# Substitutions in a nanobody modelled against MAK31

The target was the N-terminal acetyltransferase C complex subunit MAK31 from Kluyveromyces.

Target sequence: MNNLSSVKLHDLLGQALYVTLSETRSLTGKLIAIDCKANLLLDEVVENNEGHVRRMGLVSVPFAAVSSVKIKKELVSQIQAMKASIHSQYG

Starting nanobody, numbered sequentially along the chain: QVQLVESGGGLVQAGGSLRLSCAASGRTFNINSIGWFRQAPGKEREIVGAINLLTDTPYYADSVRGRVTISRDYAQNTVYLQMNSLKPEDTAVYYCAASRRVAVRDYSDESEYDYWGQGTQVTVSS

Folding the sequences together gives this model.
Amino acid sequence: MNNLSSVKLHDLLGQALYVTLSETRSLTGKLIAIDCKANLLLDEVVENNEGHVRRMGLVSVPFAAVSSVKIKKELVSQIQAMKASIHSQYG
Amino acid sequence: QVQLVESGGGLVQAGGSLRLSCAASGRTFNINSIGWFRQAPGKEREIVGAINLLTDTPYYADSVRGRVTISRDYAQNTVYLQMNSLKPEDTAVYYCAASRRVAVRDYSDESEYDYWGQGTQVTVSS
């Protein structure tokens, strides 16, 4: 089974996300909330648009606008280990 | 609270190579960028390069571009600075620094970094 499929959007709360919107536009921000339509509320956002960097602060990103999301690779492993530990507790 | 420990410094002849390591421990969960700085005697500390840990995208200062490479070992929580074609001008104490900033806008700005290592001496003899 692909271990990345075990990481859910809510696992990323409080984490820095690198979010691509298009081939030339990306946002980096801290995920502080997810609404019922899966829109992402990002804080401390910095946008890169065709190489131009600007601070945007607090931004709501529609889920439909998201092309991809990256997080630290160490974080993926930590989330997967935590979920495995919870599973074995119920065993 | 994060501890950074540099290693790999030493004496090397001009034209040689050296790999520095920055091992991070503690609450590294919130560290999103690692920078390498150096301070030569009588000079201000300056950026050498940095890496965005979300994208693994490196940045290199113009003074070292083409001669350094930043890489990392995810399992050991370690960032490396590989320096080649070393010159006497590269003689300095090298520091690693860690940023909790979600995004660093200016890697050369020391105020972007929250934690600093103790430094490791690199001496390049002519």

All structures and outcomes described here were computational predictions rather than laboratory measurements.

## 1. Isoleucine in place of Leu54

In this binder, isoleucine in place of Leu54, in CDR2, was predicted to boost binding. Leucine had rested against target Ala16, Leu17, Tyr18 and Lys72, whereas isoleucine lay against Ala16, Tyr18 and Ile71. Both are hydrophobic and equal in size, so branching nearer the backbone probably suited the shape of this patch. The mutant became the parent sequence.

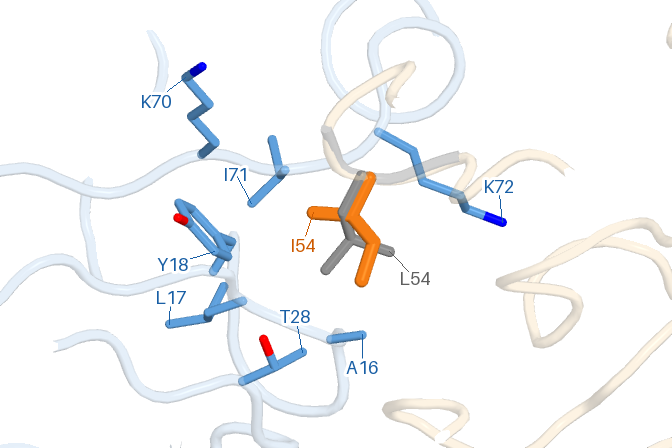
Isoleucine (new side chain, orange) in place of Leu54 (old, gray), near target Ala16, Tyr18 and Ile71 (blue). The close-ups each come from a single predicted structure, whose polar contacts are dashed; only those that persist from model to model count as bonds in the text.

## 2. Leucine in place of Phe29

Leucine in place of Phe29, in CDR1, yielded a tighter predicted binder. It kept phenylalanine's backbone hydrogen bond to target Lys72 and added packing against Glu74, perhaps because a smaller side chain fitted more easily beside the target's helix. Binder Thr28 gained a backbone hydrogen bond to Lys72, while binder Tyr74 lost a hydrogen bond to target Lys73. Leu29 was carried forward.

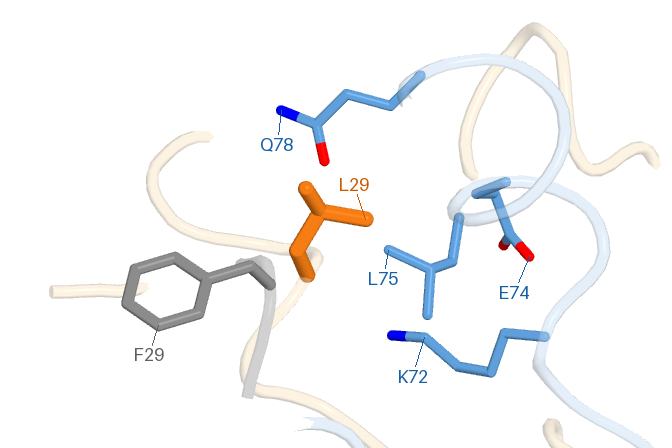
Leucine in place of Phe29, beside target Lys72, Glu74, Leu75 and Gln78.

## 3. Glutamine in place of Ile54

When glutamine was modelled in place of Ile54, the complex was greatly destabilized. Isoleucine had been packed against target Ala16, Ile71 and Lys72, but the mutant could not be placed reliably on the target. Burying a polar amide against this largely nonpolar patch was probably costly.

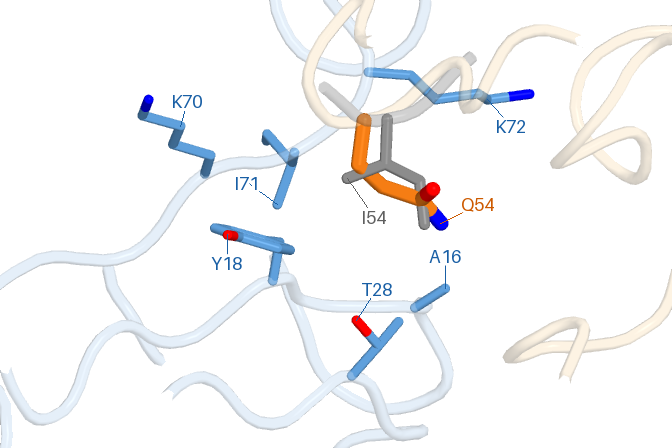
Glutamine in place of Ile54, with target Ala16, Ile71 and Lys72.

## 4. Leucine in place of Ile54

The mutant with leucine restored in place of Ile54 was predicted to bind worse than the parent sequence. Leucine again reached target Leu17 and Tyr18 but gave up Ile71. The preference for isoleucine therefore held with Leu29 present, suggesting that fit mattered more than the number of neighbours touched.

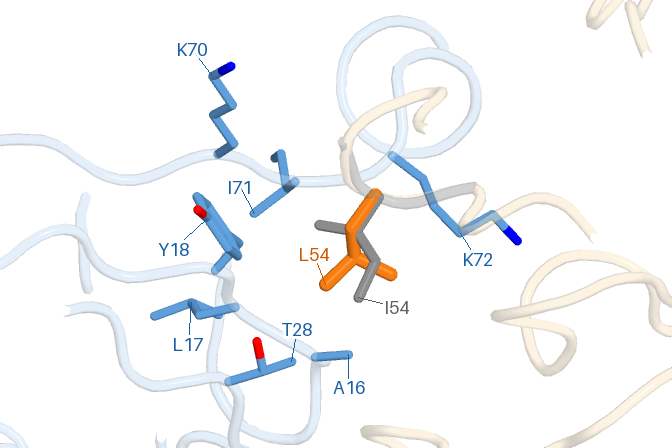
Leucine in place of Ile54, with target Ala16, Leu17, Tyr18 and Ile71.

## 5. Glutamate in place of Asp56

For predicted binding, glutamate in place of Asp56, in CDR2, was a step backward. Either acid formed a salt bridge with target Lys73, but the mutant lost the backbone hydrogen bond from binder Thr28 to target Lys72. The longer side chain may have held the ion pair in a less favourable geometry.

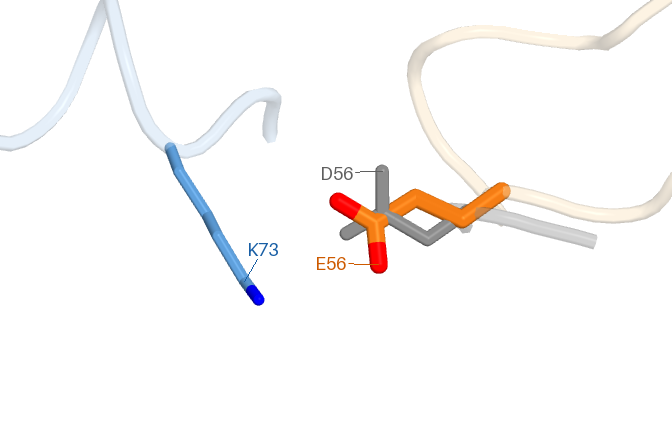
Glutamate in place of Asp56, beside target Lys73.

## 6. Glutamine in place of Asn30

Glutamine in place of Asn30, in CDR1, did not appreciably alter predicted binding. Both amides only grazed target Lys72, so the extra length apparently found no use. The parent sequence kept Asn30.

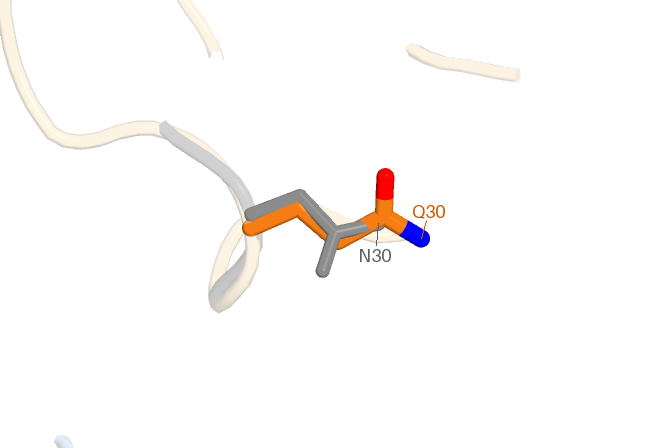
Glutamine in place of Asn30, with no target residue near enough to draw.

## 7. Alanine in place of Arg101

Alanine in place of Arg101, in CDR3, yielded a looser predicted binder. Arginine had sat near the similarly charged target Arg55, and alanine made no lasting target contact. Removing a repulsion would ordinarily help, so the contacts did not explain this result.

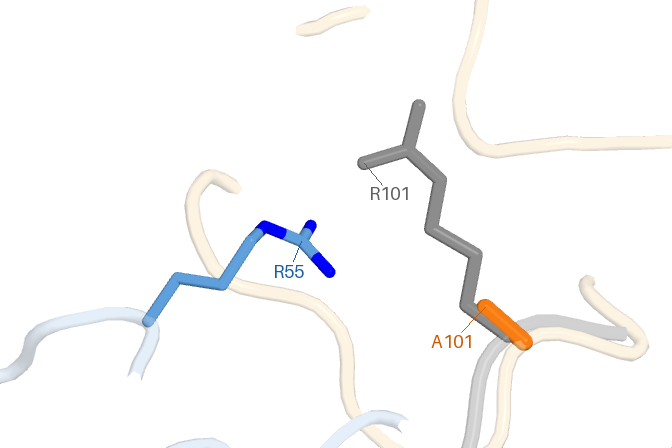
Alanine in place of Arg101, near target Arg55.

## 8. Proline in place of Val102

With proline in place of Val102, in CDR3, the modelled complex was stabilized. Both residues packed against target Ala16, Thr28, Gly29, Lys30 and Glu44, so no new partner accounted for the gain. Proline's ring restricts the backbone and may have held the loop in a suitable shape. Pro102 joined Leu29 and Ile54 in the parent sequence.

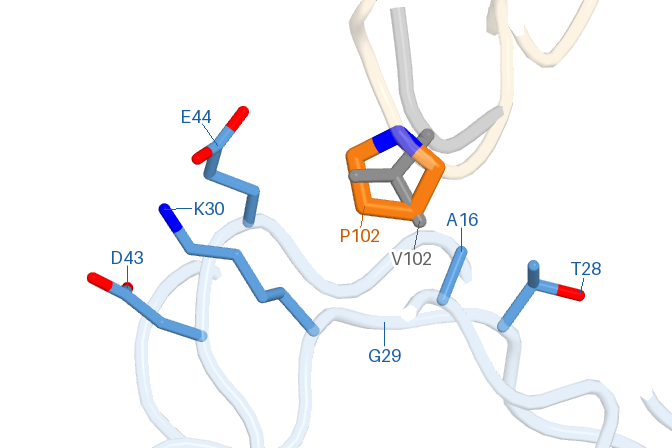
Proline in place of Val102, against target Ala16, Thr28, Gly29, Lys30 and Glu44.

## 9. Serine in place of Ile54

The mutant with serine in place of Ile54 was predicted to bind far worse. Firm packing on target Ala16, Ile71 and Lys72 gave way to glancing contacts with these residues, Tyr18 and Lys70. Binder Leu53 settled against Lys72, while binder Thr28 lost its hydrogen bond there. Serine was probably too small and polar to fill the site.

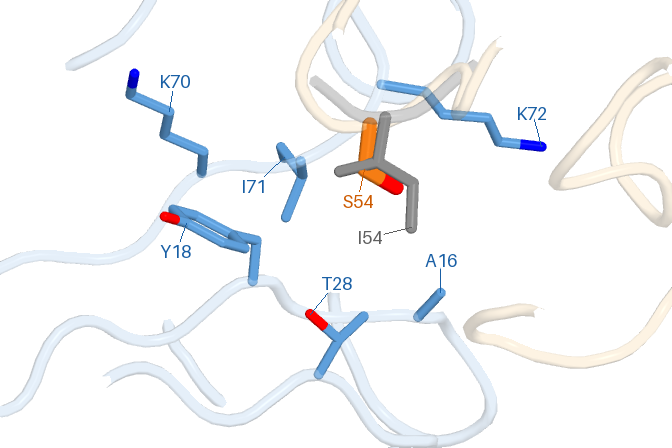
Serine in place of Ile54, with target Ala16, Tyr18, Lys70, Ile71 and Lys72.

## 10. Valine in place of Ile31

Valine in place of Ile31, in CDR1, was neither a gain nor a loss in predicted binding. Both residues made a backbone hydrogen bond to target Lys72, which evidently did not need the extra carbon. Ile31 was retained.

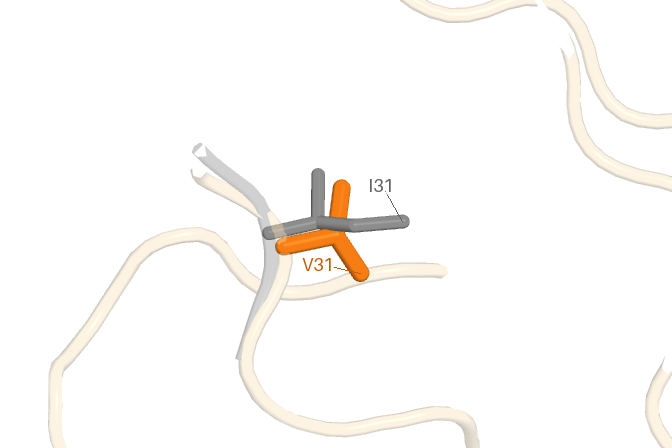
Valine in place of Ile31, with no target residue close enough to show.

## 11. Aspartate in place of Leu53

Aspartate in place of Leu53, in CDR2, reduced predicted binding. Leucine had only brushed target Lys72; aspartate packed against it but brought a negative charge near target Glu74. Binder Ile54 gained packing on target Tyr18, and binder Tyr74 lost packing on Lys73. Repulsion between the acids plausibly outweighed the new contacts.

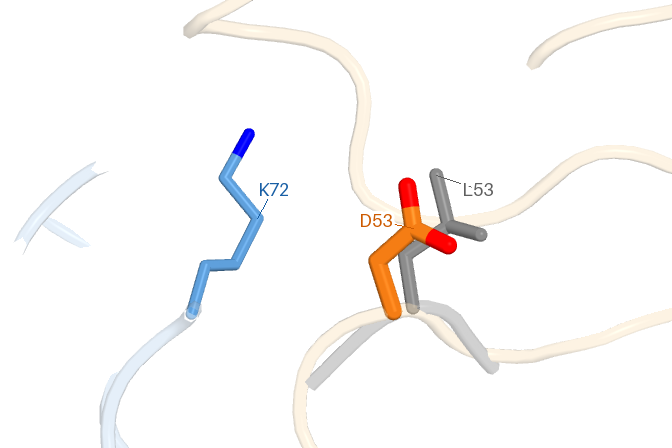
Aspartate in place of Leu53, beside target Lys72.

## 12. Phenylalanine in place of Ile54

Phenylalanine in place of Ile54 yielded a much looser predicted binder. The ring kept isoleucine's partners and added target Leu17, Tyr18 and Thr28. Binder Leu29 also reached target Leu75, and binder Asn32 formed a hydrogen bond to Lys72. However, binder Thr28 lost its bond to Lys72, and Pro102 lost its packing on target Ala16 and Lys30. The bulky ring probably displaced the neighbouring loops.

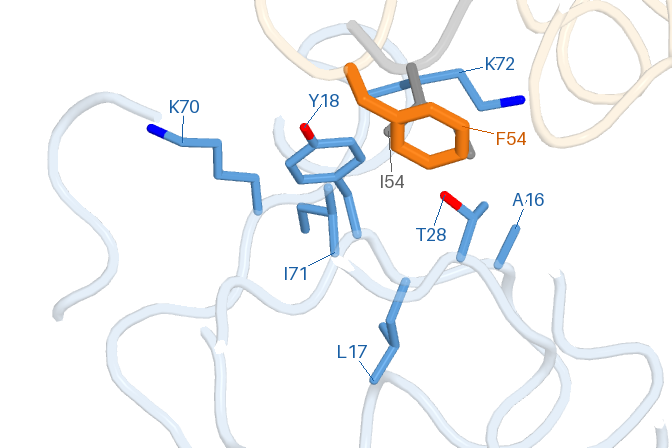
Phenylalanine in place of Ile54, among target Ala16, Leu17, Tyr18, Thr28, Ile71 and Lys72.

## 13. Lysine in place of Asn32

When lysine was modelled in place of Asn32, in CDR1, the complex was severely destabilized. Asparagine had lightly touched target Ala16 and Lys72, whereas the mutant had no dependable binding arrangement. A long, positive side chain may have crowded the interface and repelled Lys72.

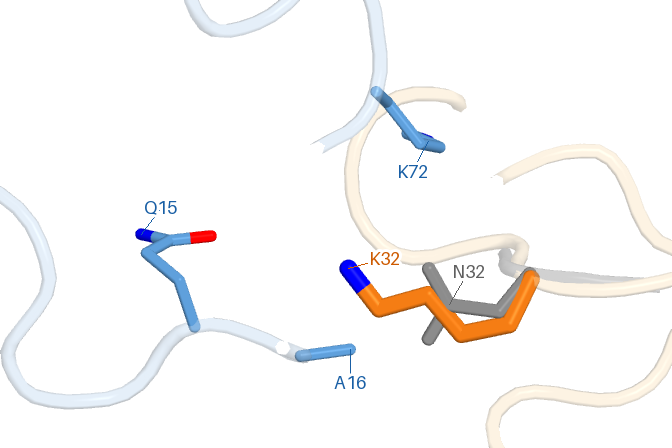
Lysine in place of Asn32, overlaid on the parent sequence's pose near target Gln15, Ala16 and Lys72.

## 14. Aspartate in place of Glu112

The mutant with aspartate in place of Glu112, in CDR3, was predicted to bind about as well as the parent sequence. Glutamate had formed a salt bridge with target Arg55, while the shorter aspartate made no persistent contact. That bridge apparently contributed little, as is common for ion pairs exposed to water. Glu112 was kept.

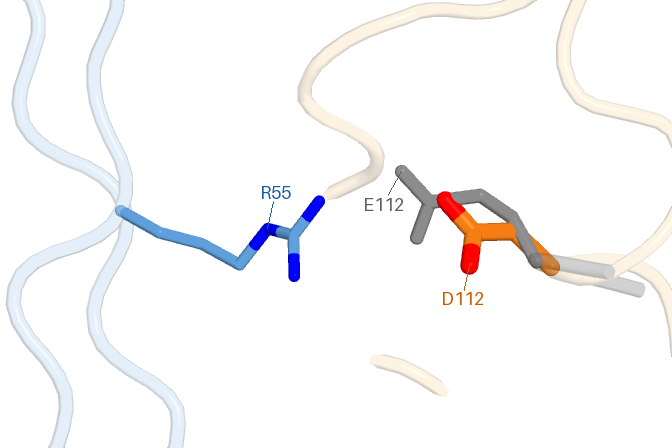
Aspartate in place of Glu112, near target Arg55.

## 15. Serine in place of Pro102

Serine in place of Pro102 was a setback for predicted binding. It still packed on target Thr28 and Gly29 and made a hydrogen bond to the Glu44 backbone, but it lost proline's packing on Ala16, Lys30 and Glu44. The new bond apparently could not compensate for a smaller, more flexible residue.

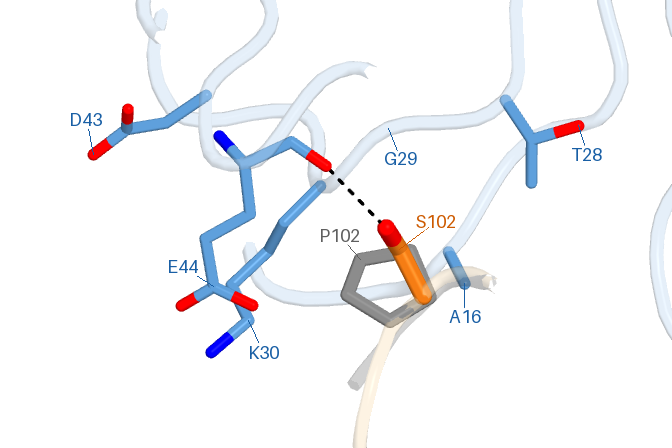
Serine in place of Pro102, with target Thr28, Gly29 and Glu44.

## 16. Tyrosine in place of Ile31

Tyrosine in place of Ile31 left predicted binding essentially unchanged, and it preserved the backbone hydrogen bond to target Lys72. Binder Ile54 gained packing on target Tyr18, while binder Thr28 lost its bond to Lys72 and Arg105 its packing on target Val53. As with valine, side-chain size seemed unimportant here, and Ile31 stayed.

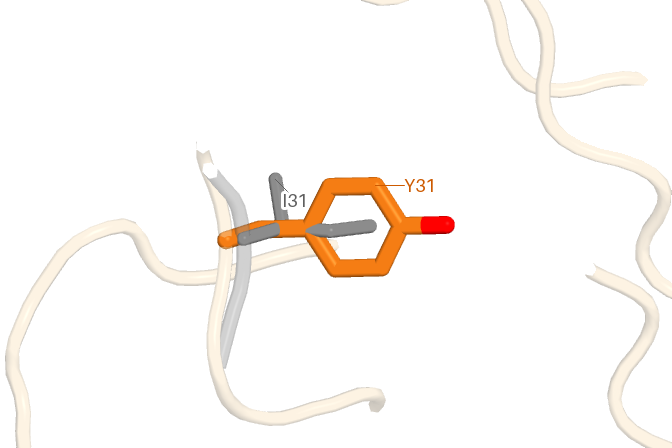
Tyrosine in place of Ile31, with no target residue within drawing range.

## 17. Histidine in place of Asn30

Histidine in place of Asn30 yielded a binder predicted to be roughly equivalent to the parent sequence. It grazed target Gln15 as well as Lys72, and binder Leu53 came to rest on Lys72. Position 30 again appeared peripheral, and the substitution was not adopted.

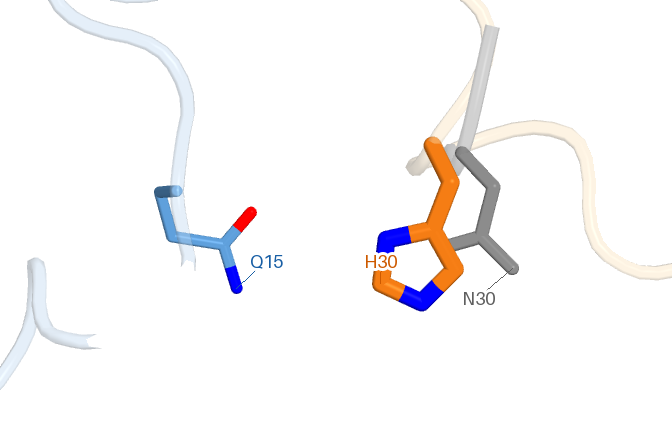
Histidine in place of Asn30, near target Gln15.

## 18. Tyrosine in place of Arg105

With tyrosine in place of Arg105, in CDR3, the stability of the modelled complex was little affected. Both side chains lay along target Val53, Arg54 and Arg55, which suggested that surface coverage mattered more here than charge. Arg105 remained.

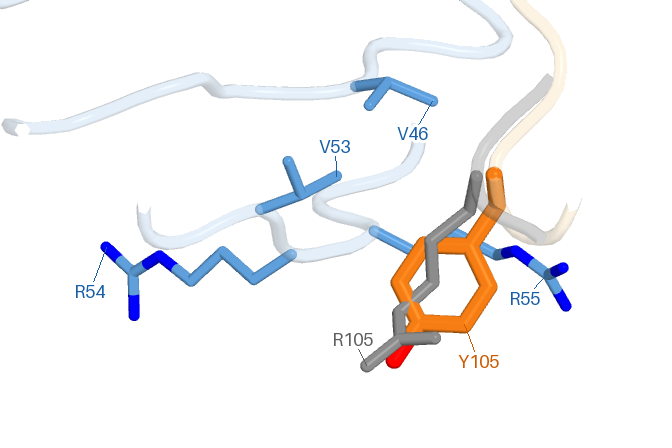
Tyrosine in place of Arg105, along target Val53, Arg54 and Arg55.

## 19. Threonine in place of Pro102

The mutant with threonine in place of Pro102 was predicted to bind about the same. Like serine, it lost packing on target Ala16 and Lys30 and formed a hydrogen bond to the Glu44 backbone, but it kept packing on Glu44 as well as Thr28 and Gly29. Combining valine's branched shape with serine's hydroxyl may have achieved what neither did alone. Pro102 was retained.

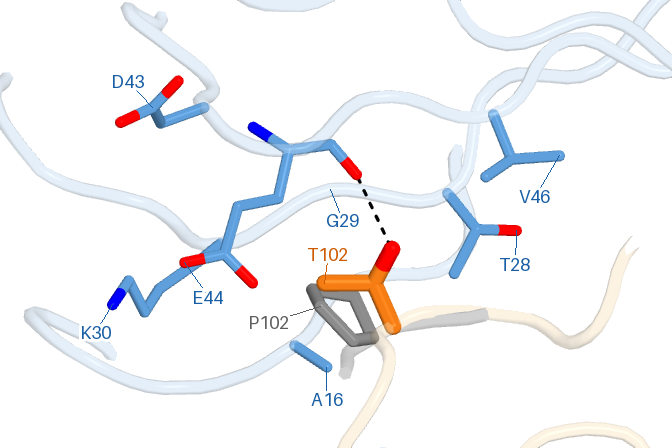
Threonine in place of Pro102, with target Thr28, Gly29 and Glu44.

## The resulting design and the target's preferences

The best design was mutant 8, carrying Leu29, Ile54 and Pro102. Its interface was modelled with confidence, and it was predicted to bind far better than the starting nanobody.

Final sequence: QVQLVESGGGLVQAGGSLRLSCAASGRTLNINSIGWFRQAPGKEREIVGAINLITDTPYYADSVRGRVTISRDYAQNTVYLQMNSLKPEDTAVYYCAASRRPAVRDYSDESEYDYWGQGTQVTVSS

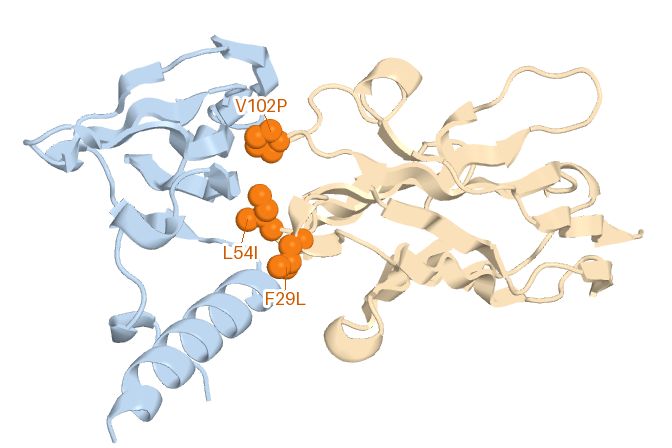
The final complex, with the target pale blue, the binder pale orange and the substituted side chains as orange spheres.

The predictions favoured a closely fitting hydrophobic side chain at binder position 54, against target Ala16, Ile71 and Lys72. Isoleucine did best, leucine less well, and polar or aromatic replacements far worse. At position 102, over target Thr28, Gly29 and Glu44, they favoured rigid proline or threonine with its added hydrogen bond. Leucine was preferred to phenylalanine at position 29, beside the target's helix, and aspartate to glutamate at position 56, opposite target Lys73.

CDR1 held target Lys72 through backbone hydrogen bonds, and binder positions 30 and 31 tolerated the substitutions tried, as did 105 and 112. The predictions argued against lysine at position 32, aspartate at 53 and alanine at 101. Overall, they favoured shape and charge suited to each site over simply touching more of the target.